Client: The target is an ECF-type sigma factor from Sphingomonadaceae, possibly just one domain: MNDSHDPALLERLEDALLRLPRIQRDIFLAVRLDALSYGEIAERTGLTKRQVERLFAKALGNFSRNLRDPLRQRWRRWLR

The starting design is a nanobody: QVQLQESGGGLVQAGGSLRLSCAASGSTSSIYAMGWYRQAPGKEREFVAAIYDDDDTLYRDSVKGRFTISRDNAKNTVYLQMNSLKPEDTAVYYCAATRGNFFIGKRYWGQGTQVTVSS

In silico complex, binder last:
Amino acid sequence: MNDSHDPALLERLEDALLRLPRIQRDIFLAVRLDALSYGEIAERTGLTKRQVERLFAKALGNFSRNLRDPLRQRWRRWLR
Amino acid sequence: QVQLQESGGGLVQAGGSLRLSCAASGSTSSIYAMGWYRQAPGKEREFVAAIYDDDDTLYRDSVKGRFTISRDNAKNTVYLQMNSLKPEDTAVYYCAATRGNFFIGKRYWGQGTQVTVSS
Repeated sequence: MNDSHDPALLERLEDALLRLPRIQRDIFLAVRLDALSYGEIAERTGLTKRQVERLFAKALGNFSRNLRDPLRQRWRRWLR
Repeated sequence: QVQLQESGGGLVQAGGSLRLSCAASGSTSSIYAMGWYRQAPGKEREFVAAIYDDDDTLYRDSVKGRFTISRDNAKNTVYLQMNSLKPEDTAVYYCAATRGNFFIGKRYWGQGTQVTVSS
């Protein structure tokens, strides 16, 4: 079964993205959706490549945490 | 469109402080991040600091702990408090604003204000 067609998984992925701080969501999408390299992002922004790498690593870590945090999803549904 | 006007630049001795201001006017409702860049002679423009409309902030590593970005939403104005200034901070400082993804999208730019730090 292909998990990319699972509506519940897509909802979890979207929720995990939307719960990122905007800076982290922006760099996550620049790397994962627009497929920019760290070097390209550094060139466009004037950040150092090292800082871009650290920002993305932090965003990826927080994205993974959001995927694995059922209490936030339960609280969101409960508070509806 | 969006106009950005910097002020507060000048000459200061190393170890000193300056506060830059940037006022945004025009079509400002779509701006959700503002910040500062700088360009020294013969070098490329580099990021200094930014603040998002949720007050999240980002700093270049070399200024972290010395510079503080803040915002007065009532005036669409951002400030850069620069403490413990070093000669390497000498540059033209530009205010910038973005409506789209900070790492991809185009920025609106001010005209720049000179900061000179003497040793």

How does it sit on the target?

Consultant: The structures here are predicted, and every change in binding is computed from them, not measured. Numbering runs sequentially along each chain, without an antibody scheme.

The site is mostly helical. The binder's F103, in CDR3, nestles among target I23, D26, I27, I41, T45, L47 and L55, a largely hydrophobic patch. Its neighbours N101 and F102 hydrogen-bond to target D26. In CDR2, Y52 also bonds to that aspartate, and D53 forms a salt bridge with target R22. The framework takes part too, with F47 resting against the target loop at G46 and L47.

Client: In the first round, does D53W reduce binding to the target?

Consultant: Yes, it is predicted to reduce it greatly. Tryptophan cannot replace the aspartate's salt bridge with target R22, and the variant has no reliable pose. Lost charge or added bulk could be responsible. The starting sequence remains the working design.

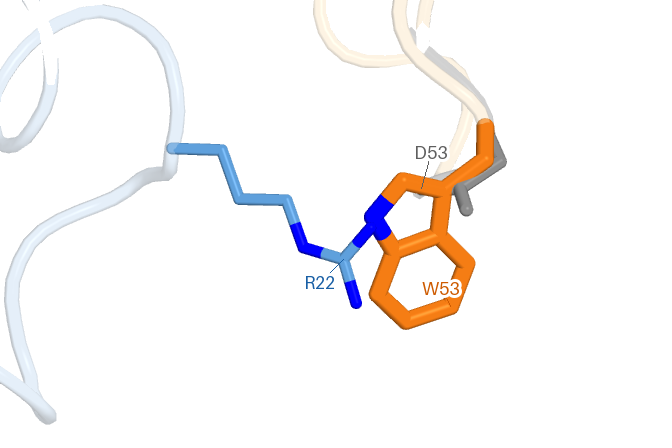
D53W beside target R22, with the old side chain gray, the new one orange and target residues blue. These views use one predicted model apiece and draw its polar contacts as dashes; the discussion ignores those that don't recur across predictions.

Client: Would the D53F variant outcompete the working design for the target?

Consultant: No, it would plausibly lose by a wide margin. Phenylalanine is smaller than tryptophan but equally unable to pair charges with target R22, and the binder's placement is again uncertain. I infer that this spot prefers a small acid to an aromatic ring.

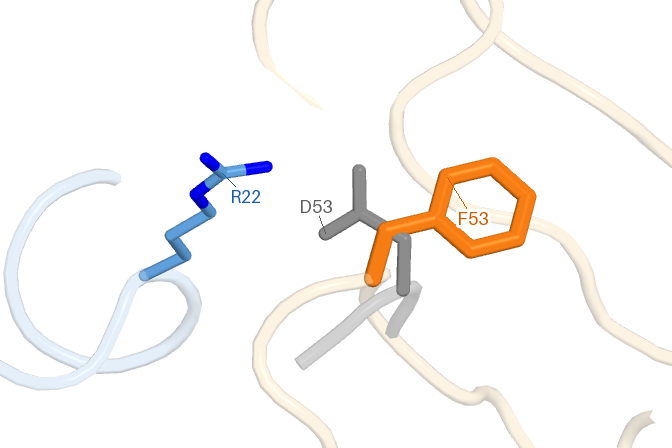
D53F beside target R22.

Client: Is F102R with F103Y a neutral change as far as binding goes?

Consultant: No, it is predicted to be very detrimental. Originally, binder F102 bonds through its backbone to target D26, while F103 occupies the hydrophobic patch. The substitutions add a charge and a hydroxyl, and no convincing complex emerges. This round cannot separate their effects.

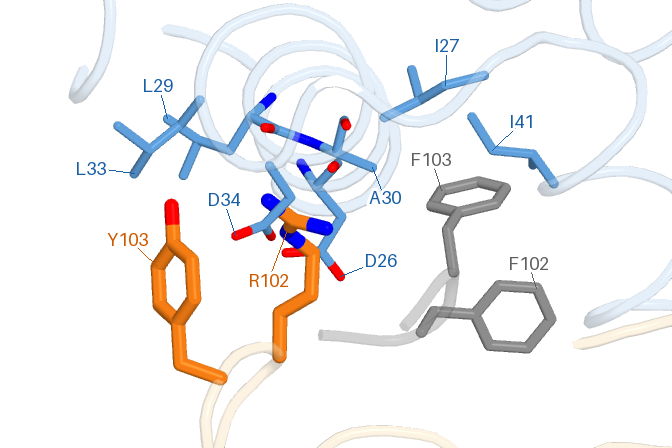
F102R and F103Y near target D26, I27, A30, D34 and I41.

Client: Does the R107H variant outperform the working design at binding?

Consultant: No, they are predicted to perform alike, so arginine stays. Binder R107, in CDR3, hydrogen-bonds to the backbone of target R44. Histidine makes no lasting contact, while binder D54 gains a bond to the backbone of target R22. Either the arginine's bond matters little or the new one offsets its loss.

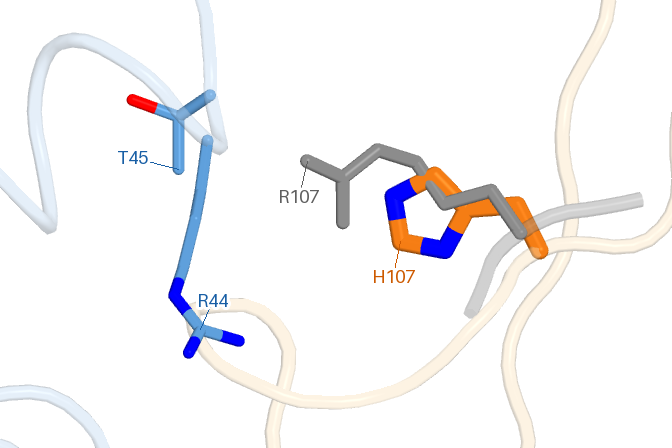
R107H beside target R44 and T45.

Client: Does R107D enhance binding to the target?

Consultant: No, it sharply reduces predicted binding. Aspartate also gives up the bond to target R44, but now the pose shifts: binder R60 loses its bond to the backbone of target G46, and binder I104 leaves target A30. Since histidine is tolerated, the trouble probably lies in introducing an acid more than in removing arginine.

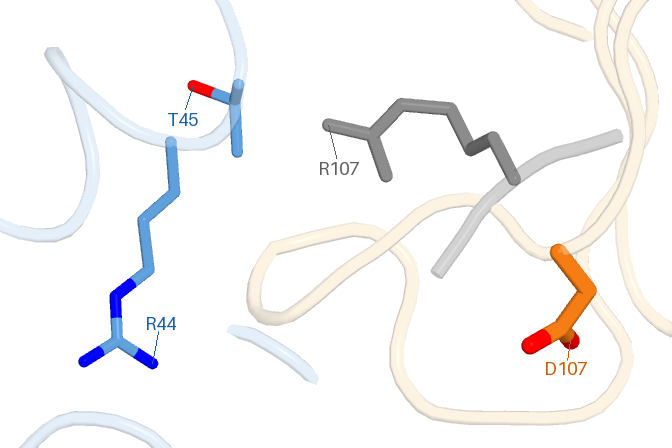
R107D beside target R44 and T45.

Client: With F103Y alone, is the variant a weaker or stronger partner for the target?

Consultant: Far weaker, it appears from the prediction, with no dependable pose. Tyrosine adds only a hydroxyl, but the original ring lies among target I23, I27, I41, L47 and L55. Burying a polar group among such side chains is probably costly. This substitution could explain the earlier pair's result, leaving the effect of F102R unknown.

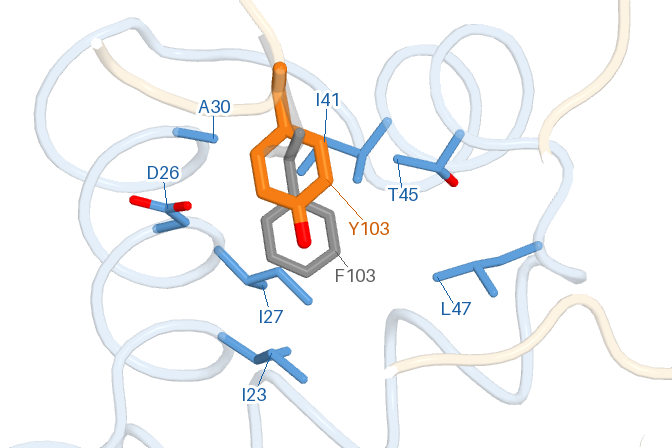
F103Y among target I23, D26, I27, I41, T45 and L47.

Client: Does R107Y reduce binding to the target?

Consultant: No, it increases predicted binding and joins the working design. Tyrosine gives up the bond to target R44 and only grazes that residue and T45. Meanwhile, binder framework residue Y37 settles against target T45 and hydrogen-bonds to its backbone, although binder L58 and I104 lose touch with target I23 and A30, respectively. The benefit may therefore be indirect, through a better-seated framework.

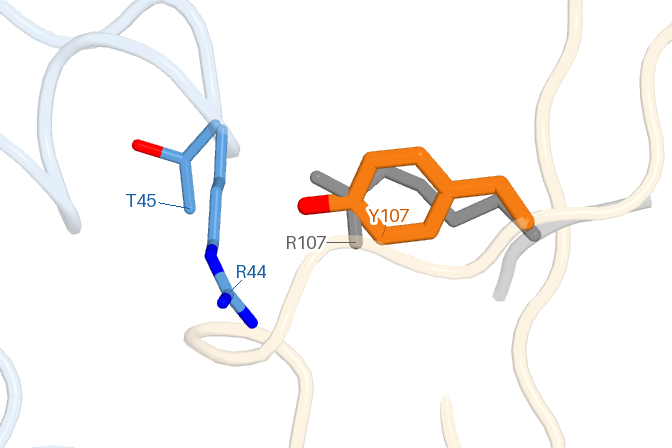
R107Y beside target R44 and T45.

Client: With Y107 in place, would an F103Y variant outcompete the working design?

Consultant: No, it is expected to lose heavily. Binder F103 still occupies the same hydrophobic patch, and with tyrosine the complex again cannot be placed with confidence. The change at binder position 107 does not seem to make that hydroxyl any easier to accommodate.

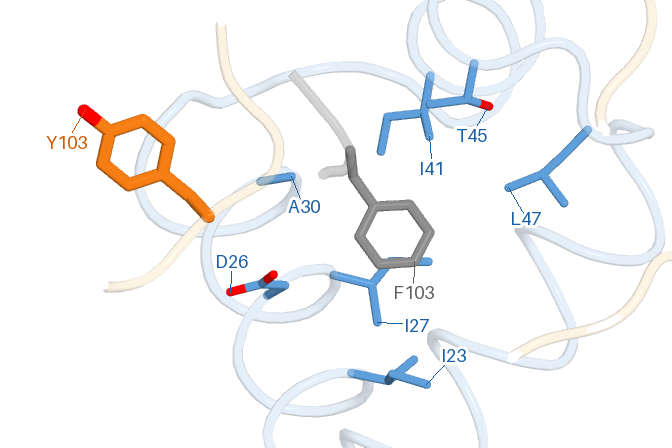
F103Y among target I23, D26, I27, I41, T45 and L47.

Client: Is D53W together with Y107T neutral for binding?

Consultant: No, it is strongly detrimental in the prediction. The binder loses both the acid that pairs with target R22 and the ring that brushes target R44 and T45, and it finds no clear pose. D53W is already damaging alone in the starting design, so this says little about threonine.

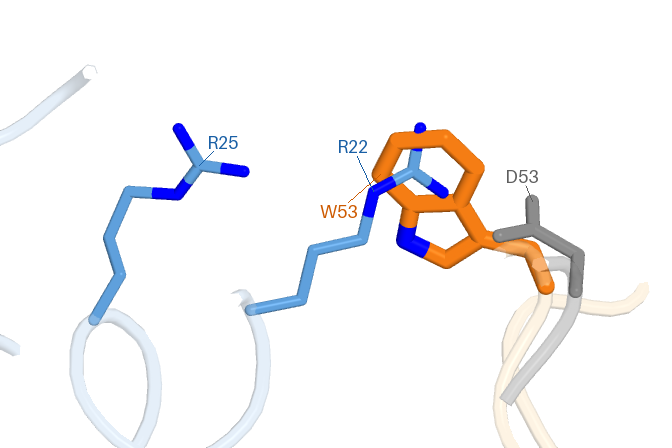
D53W near target R22 and R25.

Client: Does a variant with D53V and F102N outperform the working design?

Consultant: No, its modelled binding is far poorer, and its placement is unresolved. Valine removes the charge facing target R22, while asparagine replaces a ring that, in the working design, rests on target T45. The result fits a need for the salt bridge, but either substitution could contribute.

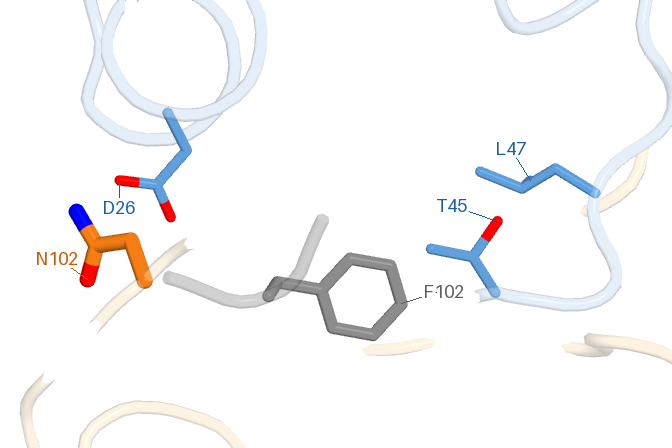
F102N near target D26, T45 and L47.

Client: Does A33V enhance binding to the target?

Consultant: Yes, it enhances predicted binding and is carried forward. Neither alanine nor valine at this CDR1 position makes a consistent contact with the target, so the contacts do not explain the gain. A slightly larger hydrophobic side chain might support the binder's own loops, but that is conjecture.

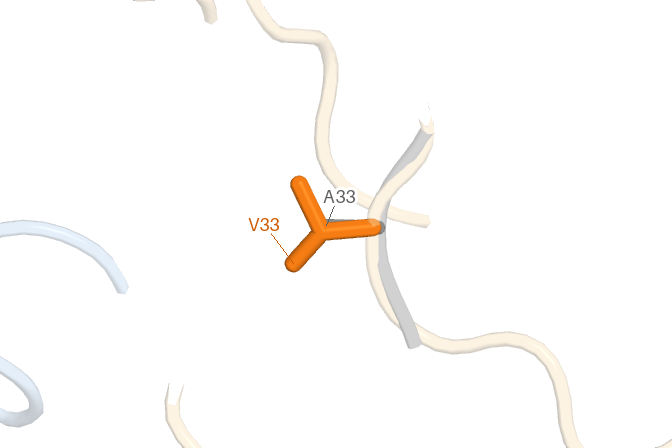
A33V, with no target residue close enough to be drawn.

Client: Is the N101Y variant a weaker or stronger partner?

Consultant: Much weaker, according to the prediction. Binder N101 lies against target D26 and hydrogen-bonds to its backbone, whereas the tyrosine variant has no trustworthy pose. A short amide suits a close approach to the backbone, and a long aromatic side chain probably cannot reproduce that geometry.

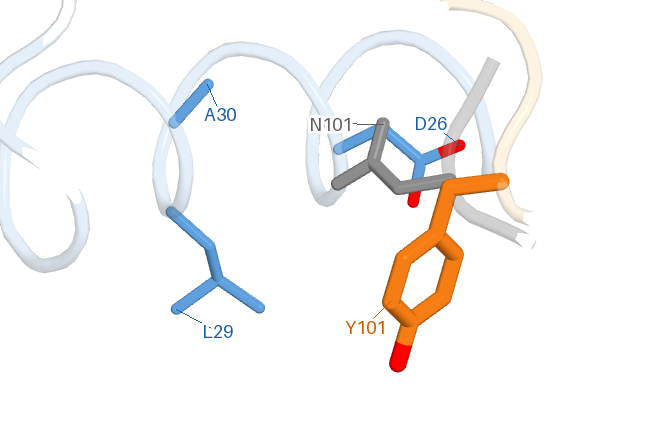
N101Y near target D26, L29 and A30.

Client: Do F103W and I104R together reduce binding?

Consultant: Yes, computed binding falls steeply. Tryptophan keeps target D26 and T45 and reaches A30 and L36, but abandons I23, I27, I41, L47 and L55. Binder I104 touches target D34 and makes a backbone bond to target R44; arginine trades these for a salt bridge with D34. Binder N101 also changes its hold on target D26. I suspect the new charge pair cannot repay the lost hydrophobic packing, though neither substitution is isolated here.

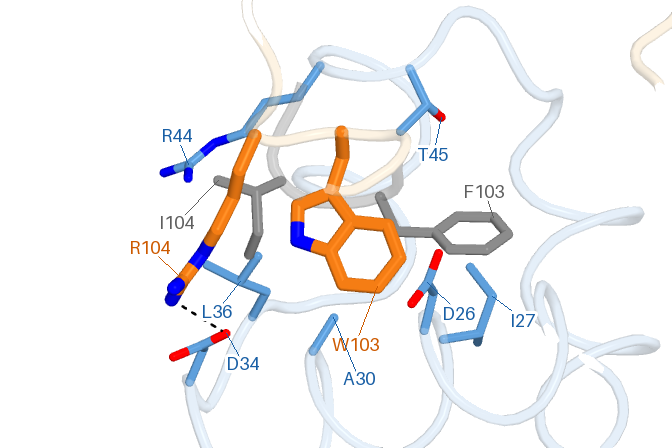
F103W and I104R near target D26, A30, D34, L36, R44 and T45.

Client: Would a variant with S29F and I31W outcompete the working design?

Consultant: Yes, the prediction suggests it would, and both substitutions are kept. Neither original CDR1 residue holds a steady contact, and nor does F29. W31, however, bonds through its backbone to target R22, as binder R99 and G100 now do. Binder L58 regains target I23, while binder Y32 loses its contacts with target D26 and binder F47 its backbone bond to target G46.

The aromatic residues may arrange the loops around the target's arginine, which can donate several hydrogen bonds. The credit belongs to the pair.

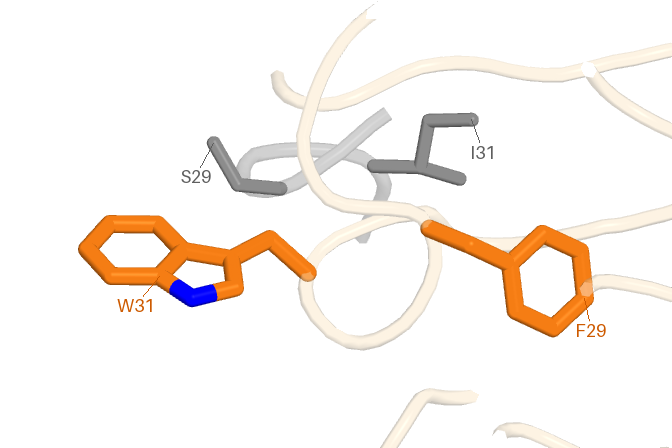
S29F and I31W, with no target residue close enough to be drawn.

Client: Is G100E a neutral change as far as binding goes?

Consultant: Yes, it is predicted to be neutral, and glycine stays. Both residues bond to target R22 through the backbone, which needs no particular side chain. Glutamate adds no salt bridge, so placing an acid near an arginine does not guarantee a gain.

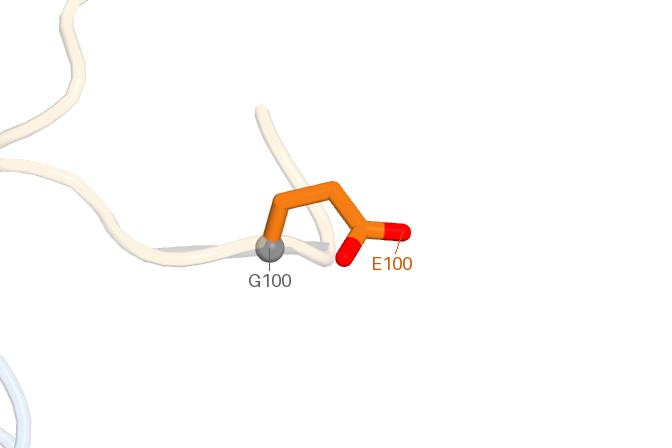
G100E, with no target residue close enough to be drawn.

Client: Does a variant with Y52I and F103N outperform the working design?

Consultant: No, it is predicted to underperform badly, with no credible pose. Binder Y52 lies against target R22, I23 and D26 and hydrogen-bonds to the last, which isoleucine's side chain cannot do. Asparagine is small and polar for the patch that binder F103 fills. Both losses look costly, but their shares are unknown.

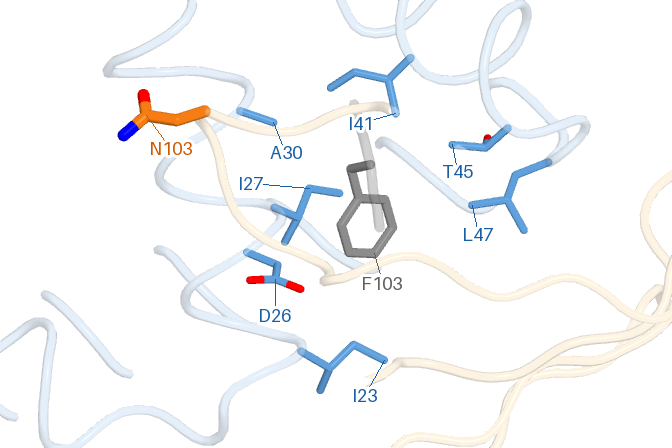
F103N among target I23, D26, I27, I41, T45 and L47.

Client: Does V33E with Y107N enhance binding?

Consultant: No, it greatly reduces predicted binding. Binder V33 now just brushes target R22, and glutamate forms a salt bridge there, yet binder W31 and R99 lose their backbone bonds to that arginine. Asparagine loses the tyrosine's light touch on target R44 and T45. New contacts from binder L58 to target L47 and binder D61 to target Q51 do not compensate. Glutamate may compete with the backbone for the arginine, but losing tyrosine could matter as much.

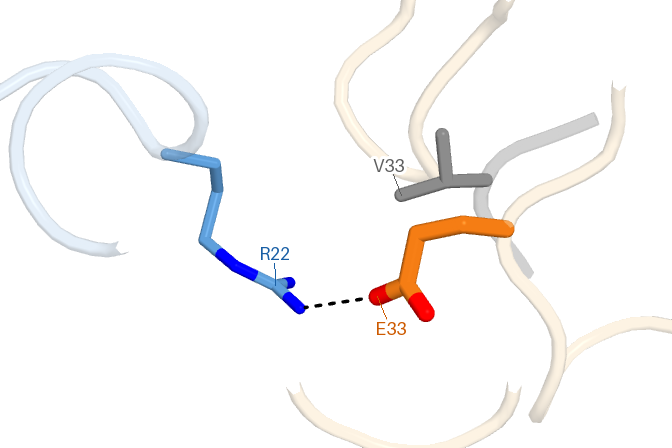
V33E beside target R22.

Client: Which design ranks best overall?

Consultant: The one carrying S29F, I31W, A33V and R107Y. Its predicted binding is far better than the starting design's, and its interface is modelled with confidence. Its sequence is: QVQLQESGGGLVQAGGSLRLSCAASGSTFSWYVMGWYRQAPGKEREFVAAIYDDDDTLYRDSVKGRFTISRDNAKNTVYLQMNSLKPEDTAVYYCAATRGNFFIGKYYWGQGTQVTVSS

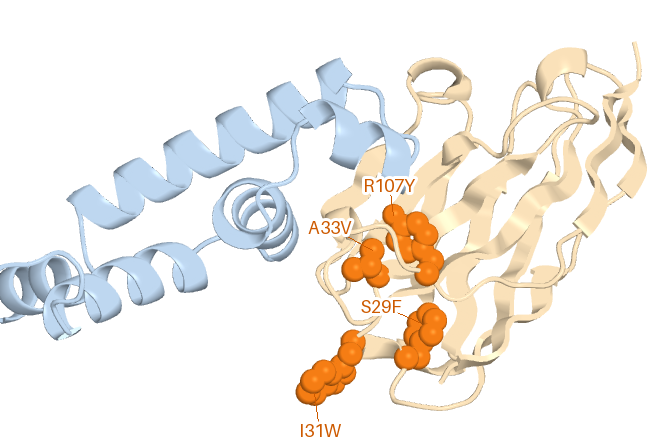
The whole final complex, with the target pale blue, the binder pale orange and side chains that differ from the start as orange spheres.

Client: What does this target want from a binder?

Consultant: The predictions favor phenylalanine at binder position 103, against the target's hydrophobic patch, and aspartate at 53, paired with target R22. Beside target D26 they favor a compact asparagine at binder position 101. The best design also keeps aromatic Y52 and F102 and hydrophobic I104, though these are only varied in pairs.

Around that core, they favor tyrosine at 107, valine at 33, and F29 with W31. These seem to help indirectly, with the best design seating its Y37 on target T45 and gathering backbone hydrogen bonds around target R22.

They disfavor a hydroxyl on the binder's ring at 103, aromatics at 53, tyrosine at 101 and aspartate at 107. They also argue against adding a salt bridge at the expense of existing hydrophobic packing or backbone hydrogen bonds.